The target was the putative repressor LexA from Paenibacillus, possibly just one domain of it.

Target sequence: MIGIKQRLKQLRQVNGLTMAEFSARIHVSPGNVGDWESEKRSSTPGTKALISIAEQFNVSLDWLLLGKQPGQPRQDADSAFPSPATYQLAALLHSLSAADAALLMQVARRIKSYIGED

Starting minibinder sequence: SEKEKERMLQTLKIALAQKIEDGSVSEERKKYYRMIIKGSKNPKFREELLETLRIILERAKKNA

All structures and binding effects here were computed rather than measured, and they may be mistaken.

The first variant carried A15E+E21Y, both in the binder's first helix, and predicted affinity rose. A15 had touched only the target's L93, whereas the longer glutamate kept that contact and reached H94, accepting a hydrogen bond from it. At binder position 21, tyrosine gave up a hydrogen bond to the target's Q6 and instead lay against both Q6 and I2. Either the new polar partner or the ring's broader surface could have helped. This variant became the current lead.

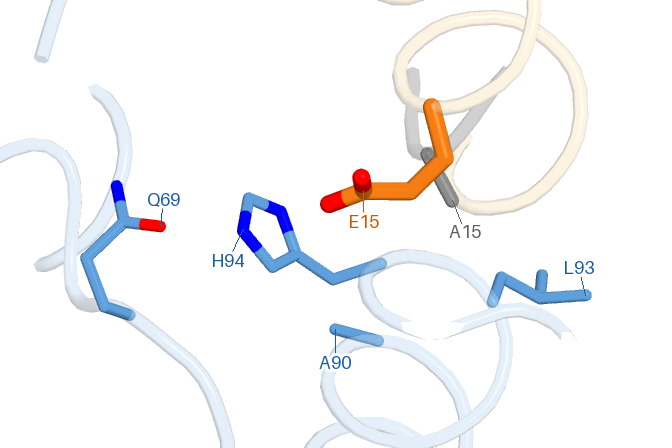
A15E, with the old side chain in gray, the new one in orange and the target's Q69, A90, L93 and H94 in blue. Throughout, dashed lines are the polar contacts of just the one model drawn; only those that persist from model to model count as bonds in the text.

With K13R, also in the first helix, predicted affinity rose. Arginine kept the positive charge and rested against the target's V14 just as lysine had. Elsewhere, the binder's K3 gained a hydrogen bond to the backbone of the target's E55, while binder residues Q18 and K41 each lost one. These contacts offered no clear explanation for the gain. R13 was carried forward.

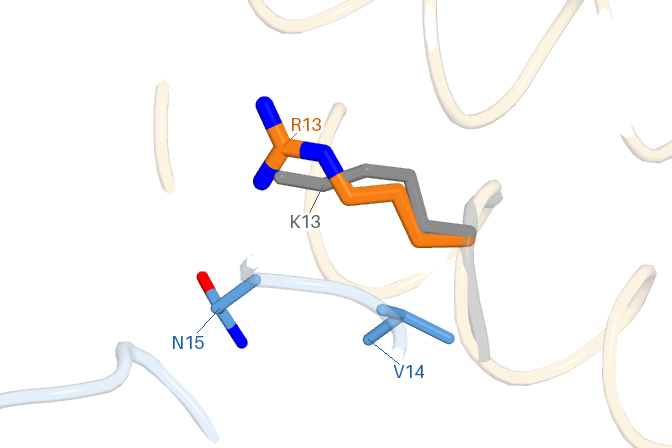
K13R beside the target's V14 and N15.

I56M, in the binder's third helix, left predicted affinity about level. Isoleucine had sat against the target's L92 and D100, and methionine kept D100 while trading L92 for L93. A flexible hydrophobic chain apparently served as well as a branched one among these leucines. The current lead kept I56.

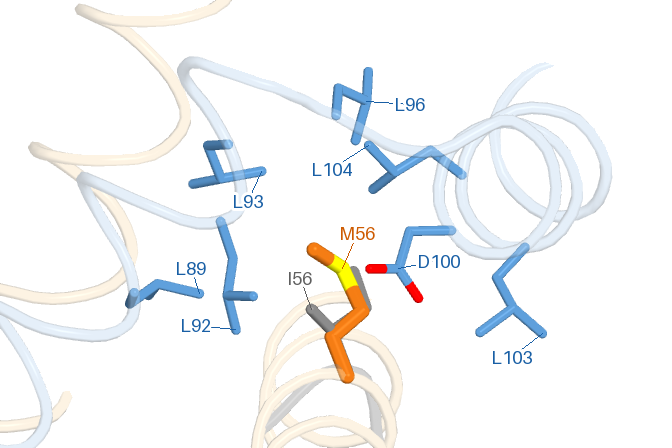
I56M among the target's L89, L92, L93, L96, D100, L103 and L104.

The next variant combined E4Q+T11Q+K41L, and its predicted affinity rose. In the first helix, Q4 preserved the glutamate's hydrogen bond to the target's S83, and Q11 met the target's A90 as threonine had. In the second helix, L41 stayed against the target's N15 but could not make the lysine's hydrogen bond to the backbone of V14. Removing charges from partly covered positions may have lowered the cost of shedding water, though the contacts did not single out any swap. All three entered the current lead.

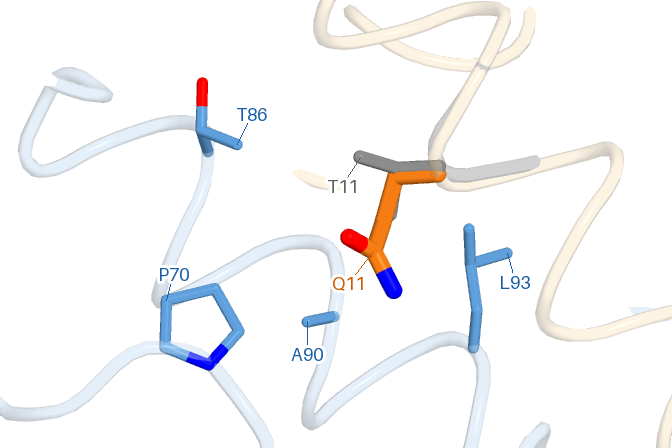
T11Q near the target's P70, T86, A90 and L93.

Predicted affinity fell with K19H+L49V. Histidine, in the first helix, retained the lysine's hydrogen bonds to the backbone of the target's L93 and H94 but lost its contact with L96. In the third helix, L49 had rested on the target's V107, which the shorter valine only grazed. Both swaps thus gave up nonpolar contact, a plausible cause of the decline, and neither was kept.

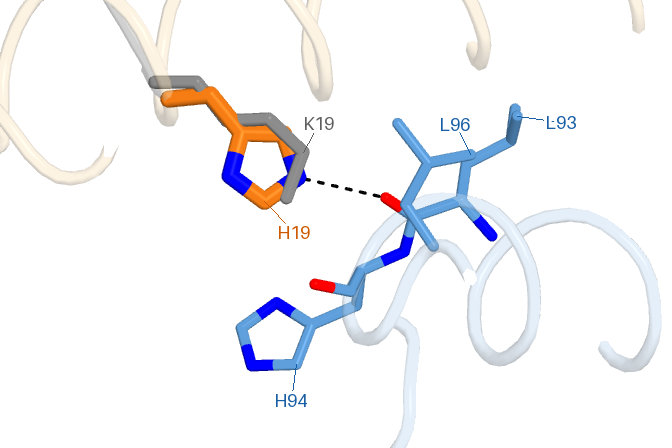
K19H next to the target's L93, H94 and L96.

When the swaps were A17H+K19H, predicted affinity fell steeply. H19 again missed the target's L96. A17, in the first helix, had only brushed the target's Q10 and V14, and the histidine ring pressed against both. Meanwhile the binder's own Q10 lost its contact with the target's L11 and its hydrogen bond to N15, suggesting that added bulk had disturbed the helix's seating. The current lead stood.

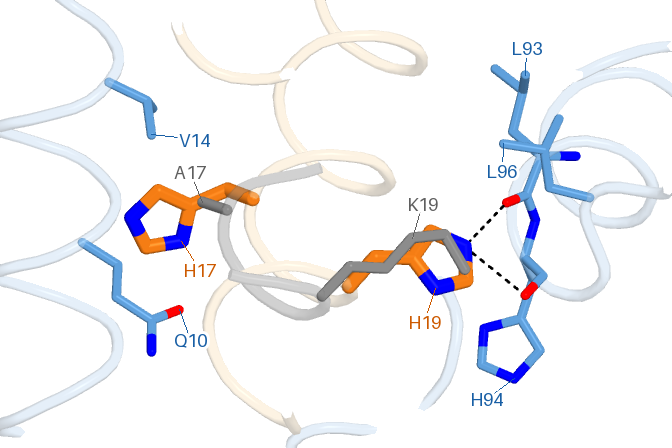
K19H and A17H with the target's Q10, V14, L93, H94 and L96.

A17H was then tried alone, and predicted affinity again fell sharply. Histidine lay against the target's Q10 and V14 and even formed a hydrogen bond with Q10, yet the binder's Q10 once more lost the target's L11. This swap was therefore sufficient for a large predicted loss, and it was dropped. Alanine's light contact probably reflected a tight space, so more contacts did not mean a better fit.

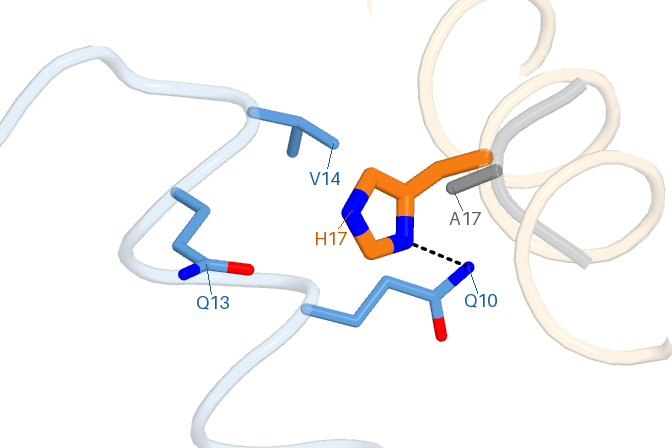
A17H facing the target's Q10, Q13 and V14.

For A17H+I56M+K61R, predicted affinity fell far below that of the current lead. H17 now also reached the target's W63, which the binder's I14 stopped touching, and the binder's Q10 lost L11 and N15. M56 made its earlier trade of the target's L92 for L93, while R61, late in the third helix, skimmed the target's Q88 as lysine had. Given the single swaps already seen, H17 was the likely cause. The variant was set aside.

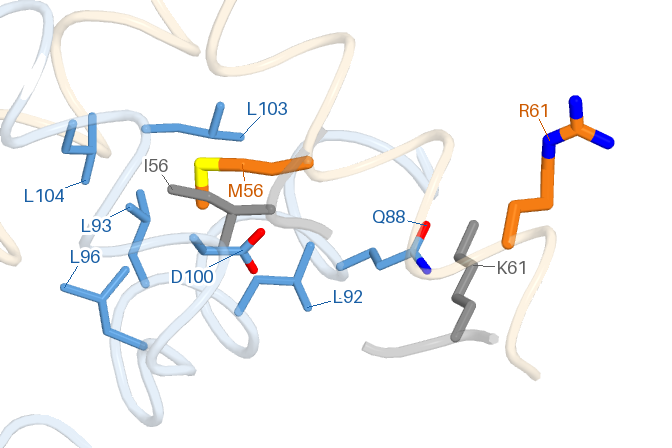
I56M and K61R with the target's Q88, L92, L93, L96, D100, L103 and L104.

Q18E+K61R made no appreciable difference to predicted affinity. The binder's Q18, in the first helix, had been in faint contact with the target's I2 and Q10, and glutamate formed a hydrogen bond to W63 instead. R61 had no lasting partner. The new bond may only have repaid the cost of drawing a charge out of water, and the current lead was unchanged.

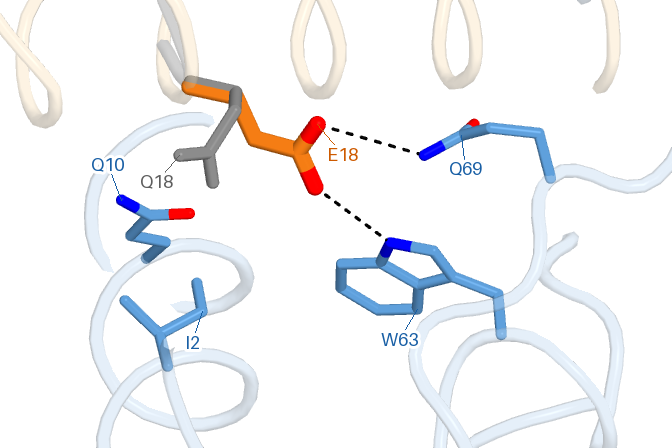
Q18E near the target's I2, Q10, W63 and Q69.

A large fall in predicted affinity followed F45L+K61R. In the binder's third helix, the F45 ring had spanned the target's R110, I111 and Y114, but leucine reached only I111 and Y114. R61 drifted toward the target's P82 as the whole binder shifted, and binder residues Q4, M8 and Q11 lost their contacts with S83, L89 and A90. Since K61R had appeared in a neutral variant, losing the ring was the likelier cause. Neither swap was adopted.

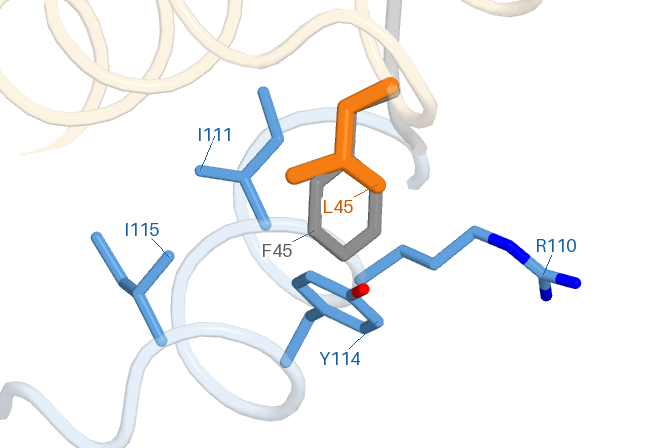
F45L against the target's R110, I111, Y114 and I115.

The pairing F45L+E48D also made predicted affinity fall a long way. L45 picked up the target's I115 but again lacked R110. One helical turn along, D48 kept the glutamate's salt bridge to R110 while losing its close fit against that residue and V107. F45L was common to this variant and the last, suggesting that hydrophobicity alone could not replace a broad aromatic face. The current lead remained.

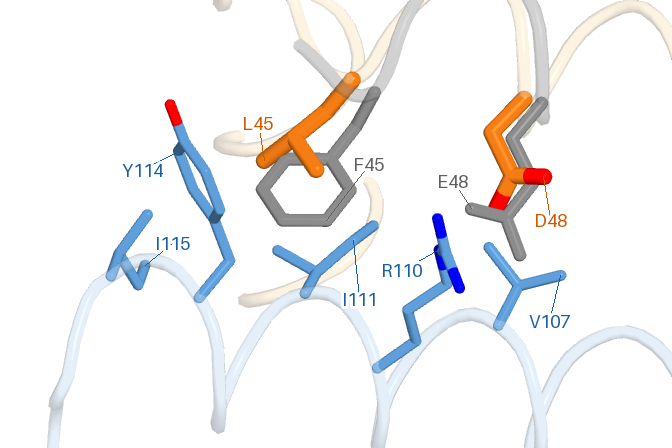
F45L and E48D with the target's V107, R110, I111, Y114 and I115.

Predicted affinity held roughly steady under Q18A+K44E+R59K. A18 had only slight contact with the target's Q10, much like the glutamine before it. In the third helix, E44 leaned on the target's Y114 as lysine had, despite the reversed charge. K59 preserved the arginine's salt bridge to the target's D100 but lost L103. These positions seemed tolerant, although opposing effects could have cancelled, and nothing was carried forward.

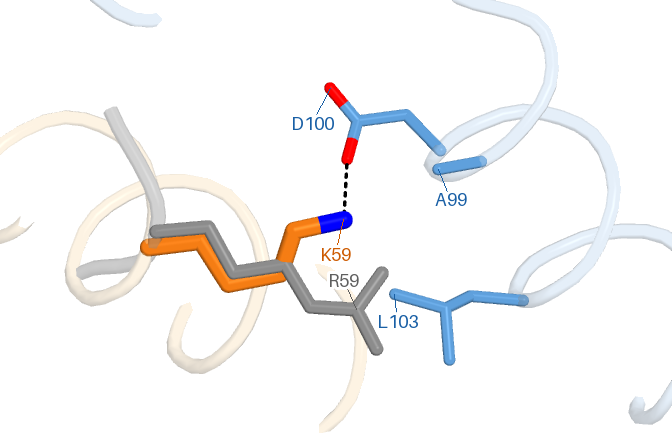
R59K beside the target's A99, D100 and L103.

With Q4E+N42G+F45I, predicted affinity fell drastically. The binder could no longer be placed reliably on the target, so its new contacts could not be read. E4 restored a residue already accommodated in earlier designs, and G42 replaced a loop asparagine that had only brushed the target's Y114. I45 removed the ring that had covered R110, I111 and Y114, making it the main suspect, though glycine might also have loosened the loop. The variant was discarded.

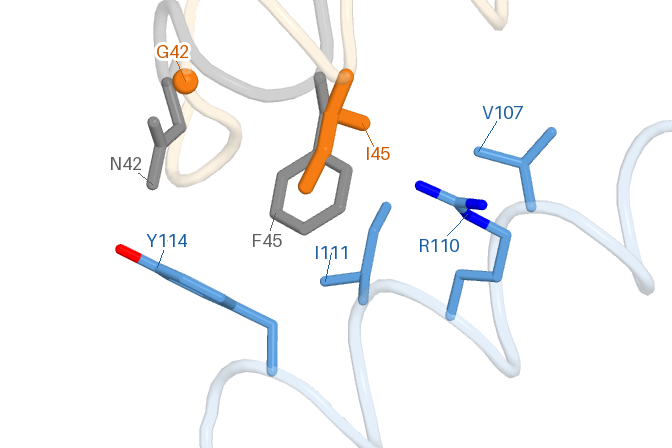
F45I and N42G, overlaid on the current lead's pose, with the target's V107, R110, I111 and Y114.

R7K+L49A+K61E brought a severe fall in predicted affinity. In the first helix, K7 retained the arginine's contact with the target's N58 but lost P82. A49 lost V107 altogether, and E61 made only glancing contact with P82 in place of Q88. The declines with valine and then alanine at binder position 49 were consistent with a need for leucine's reach, but neither swap was tested alone. The current lead was retained.

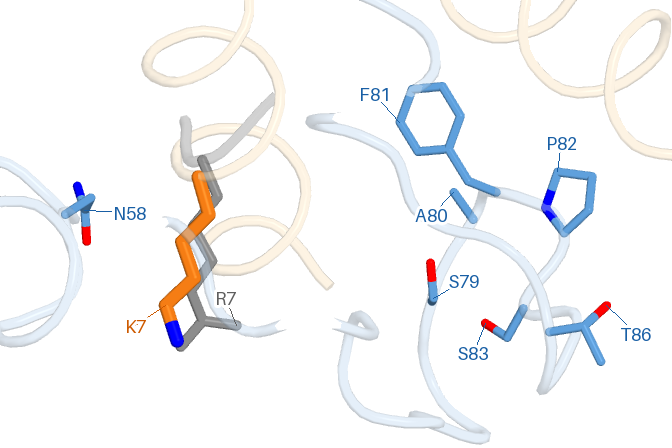
R7K near the target's N58, S79, A80, F81, P82, S83 and T86.

On its own, E48D left predicted affinity essentially unchanged. The shorter aspartate no longer nestled against the target's V107 and R110, but the salt bridge to R110 survived. Length therefore seemed to matter little as long as that pairing held, which strengthened the case against F45L in the earlier double swap. E48 stayed in the current lead.

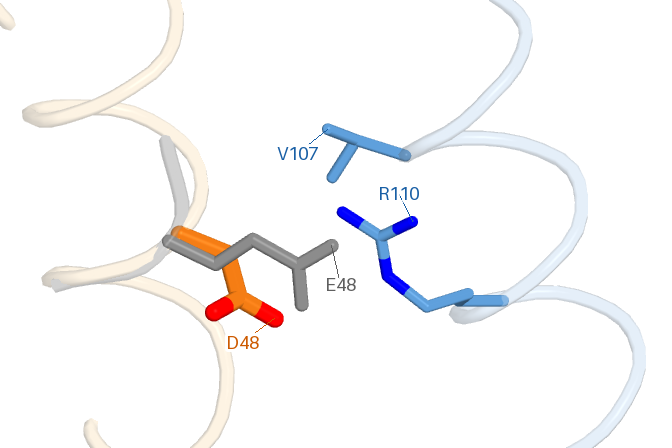
E48D with the target's V107 and R110.

Next came K3E+E15A+Y32F, for which predicted affinity fell. Binder position 3 remained at the fringe of the target's N58. Returning to A15 kept the target's L93 but gave up H94. In the second helix, F32 held the tyrosine's contacts with the target's M105 and A108 and exchanged K112 for R109. Losing H94 would fit the first variant's result, but the missing hydroxyl or the reversed charge could also have contributed. These swaps were not kept.

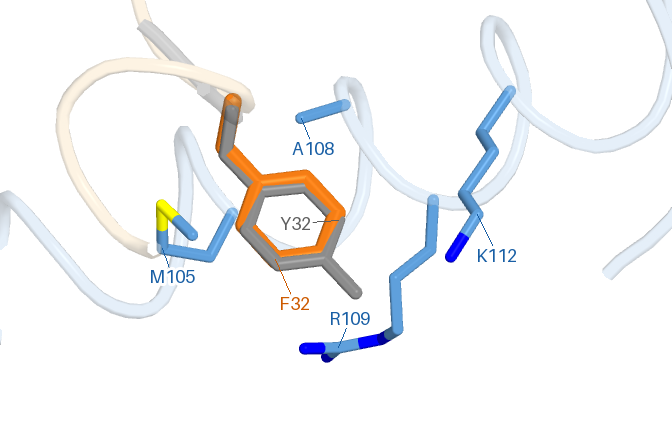
Y32F among the target's M105, A108, R109 and K112.

I37A, in the second helix, caused predicted affinity to fall heavily. Alanine still touched the target's V14, as isoleucine had, but the binder shifted. Its A17 moved closer against the target's Q10 and V14, while its Q4, R7 and Q10 lost S83, N58 and L11, respectively. Isoleucine's bulk probably propped the binder at a suitable angle, and I37 was retained.

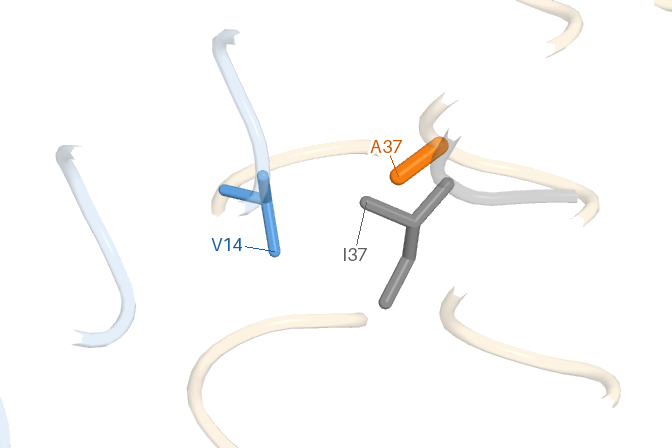
I37A next to the target's V14.

The best design overall carried E4Q+T11Q+K13R+A15E+E21Y+K41L. Its predicted affinity had risen far above that of the starting design, and its interface was modelled with confidence.

Final sequence: SEKQKERMLQQLRIELAQKIYDGSVSEERKKYYRMIIKGSLNPKFREELLETLRIILERAKKNA

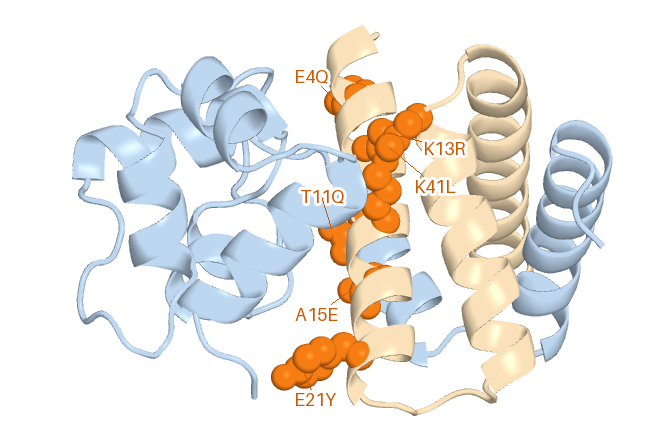
The final complex, with the target in pale blue, the binder in pale orange and the side chains that differ from the start as orange spheres.

The predictions favored a binder that laid hydrophobic side chains along the target's helical stretch from L89 to Y114. The strongest signs pointed to an aromatic ring at binder position 45, across R110, I111 and Y114, with weaker support for leucine at 49 against V107. Position 56 accepted isoleucine or methionine. The binder's M8, L12, I36, L53 and L57 also lined this surface, but were never varied. Around the target's V14, the predictions favored a bulky hydrophobic residue at binder position 37, a small one at 17 and arginine over lysine at 13.

At the polar margins, the favored design had the binder's E15 at the target's H94, K19 reaching L96, Y21 against I2 and Q6, and uncharged residues at 4, 11 and 41, although all were judged only in combination. Salt bridges ran from an acid at binder position 48 to R110 and from a base at 59 to D100, and both tolerated a shorter side chain. Binder positions 18 and 44 appeared permissive. The changes to avoid, on these predictions, were histidine at 17, an aliphatic replacement for F45, alanine at 37 and probably any shortening of L49.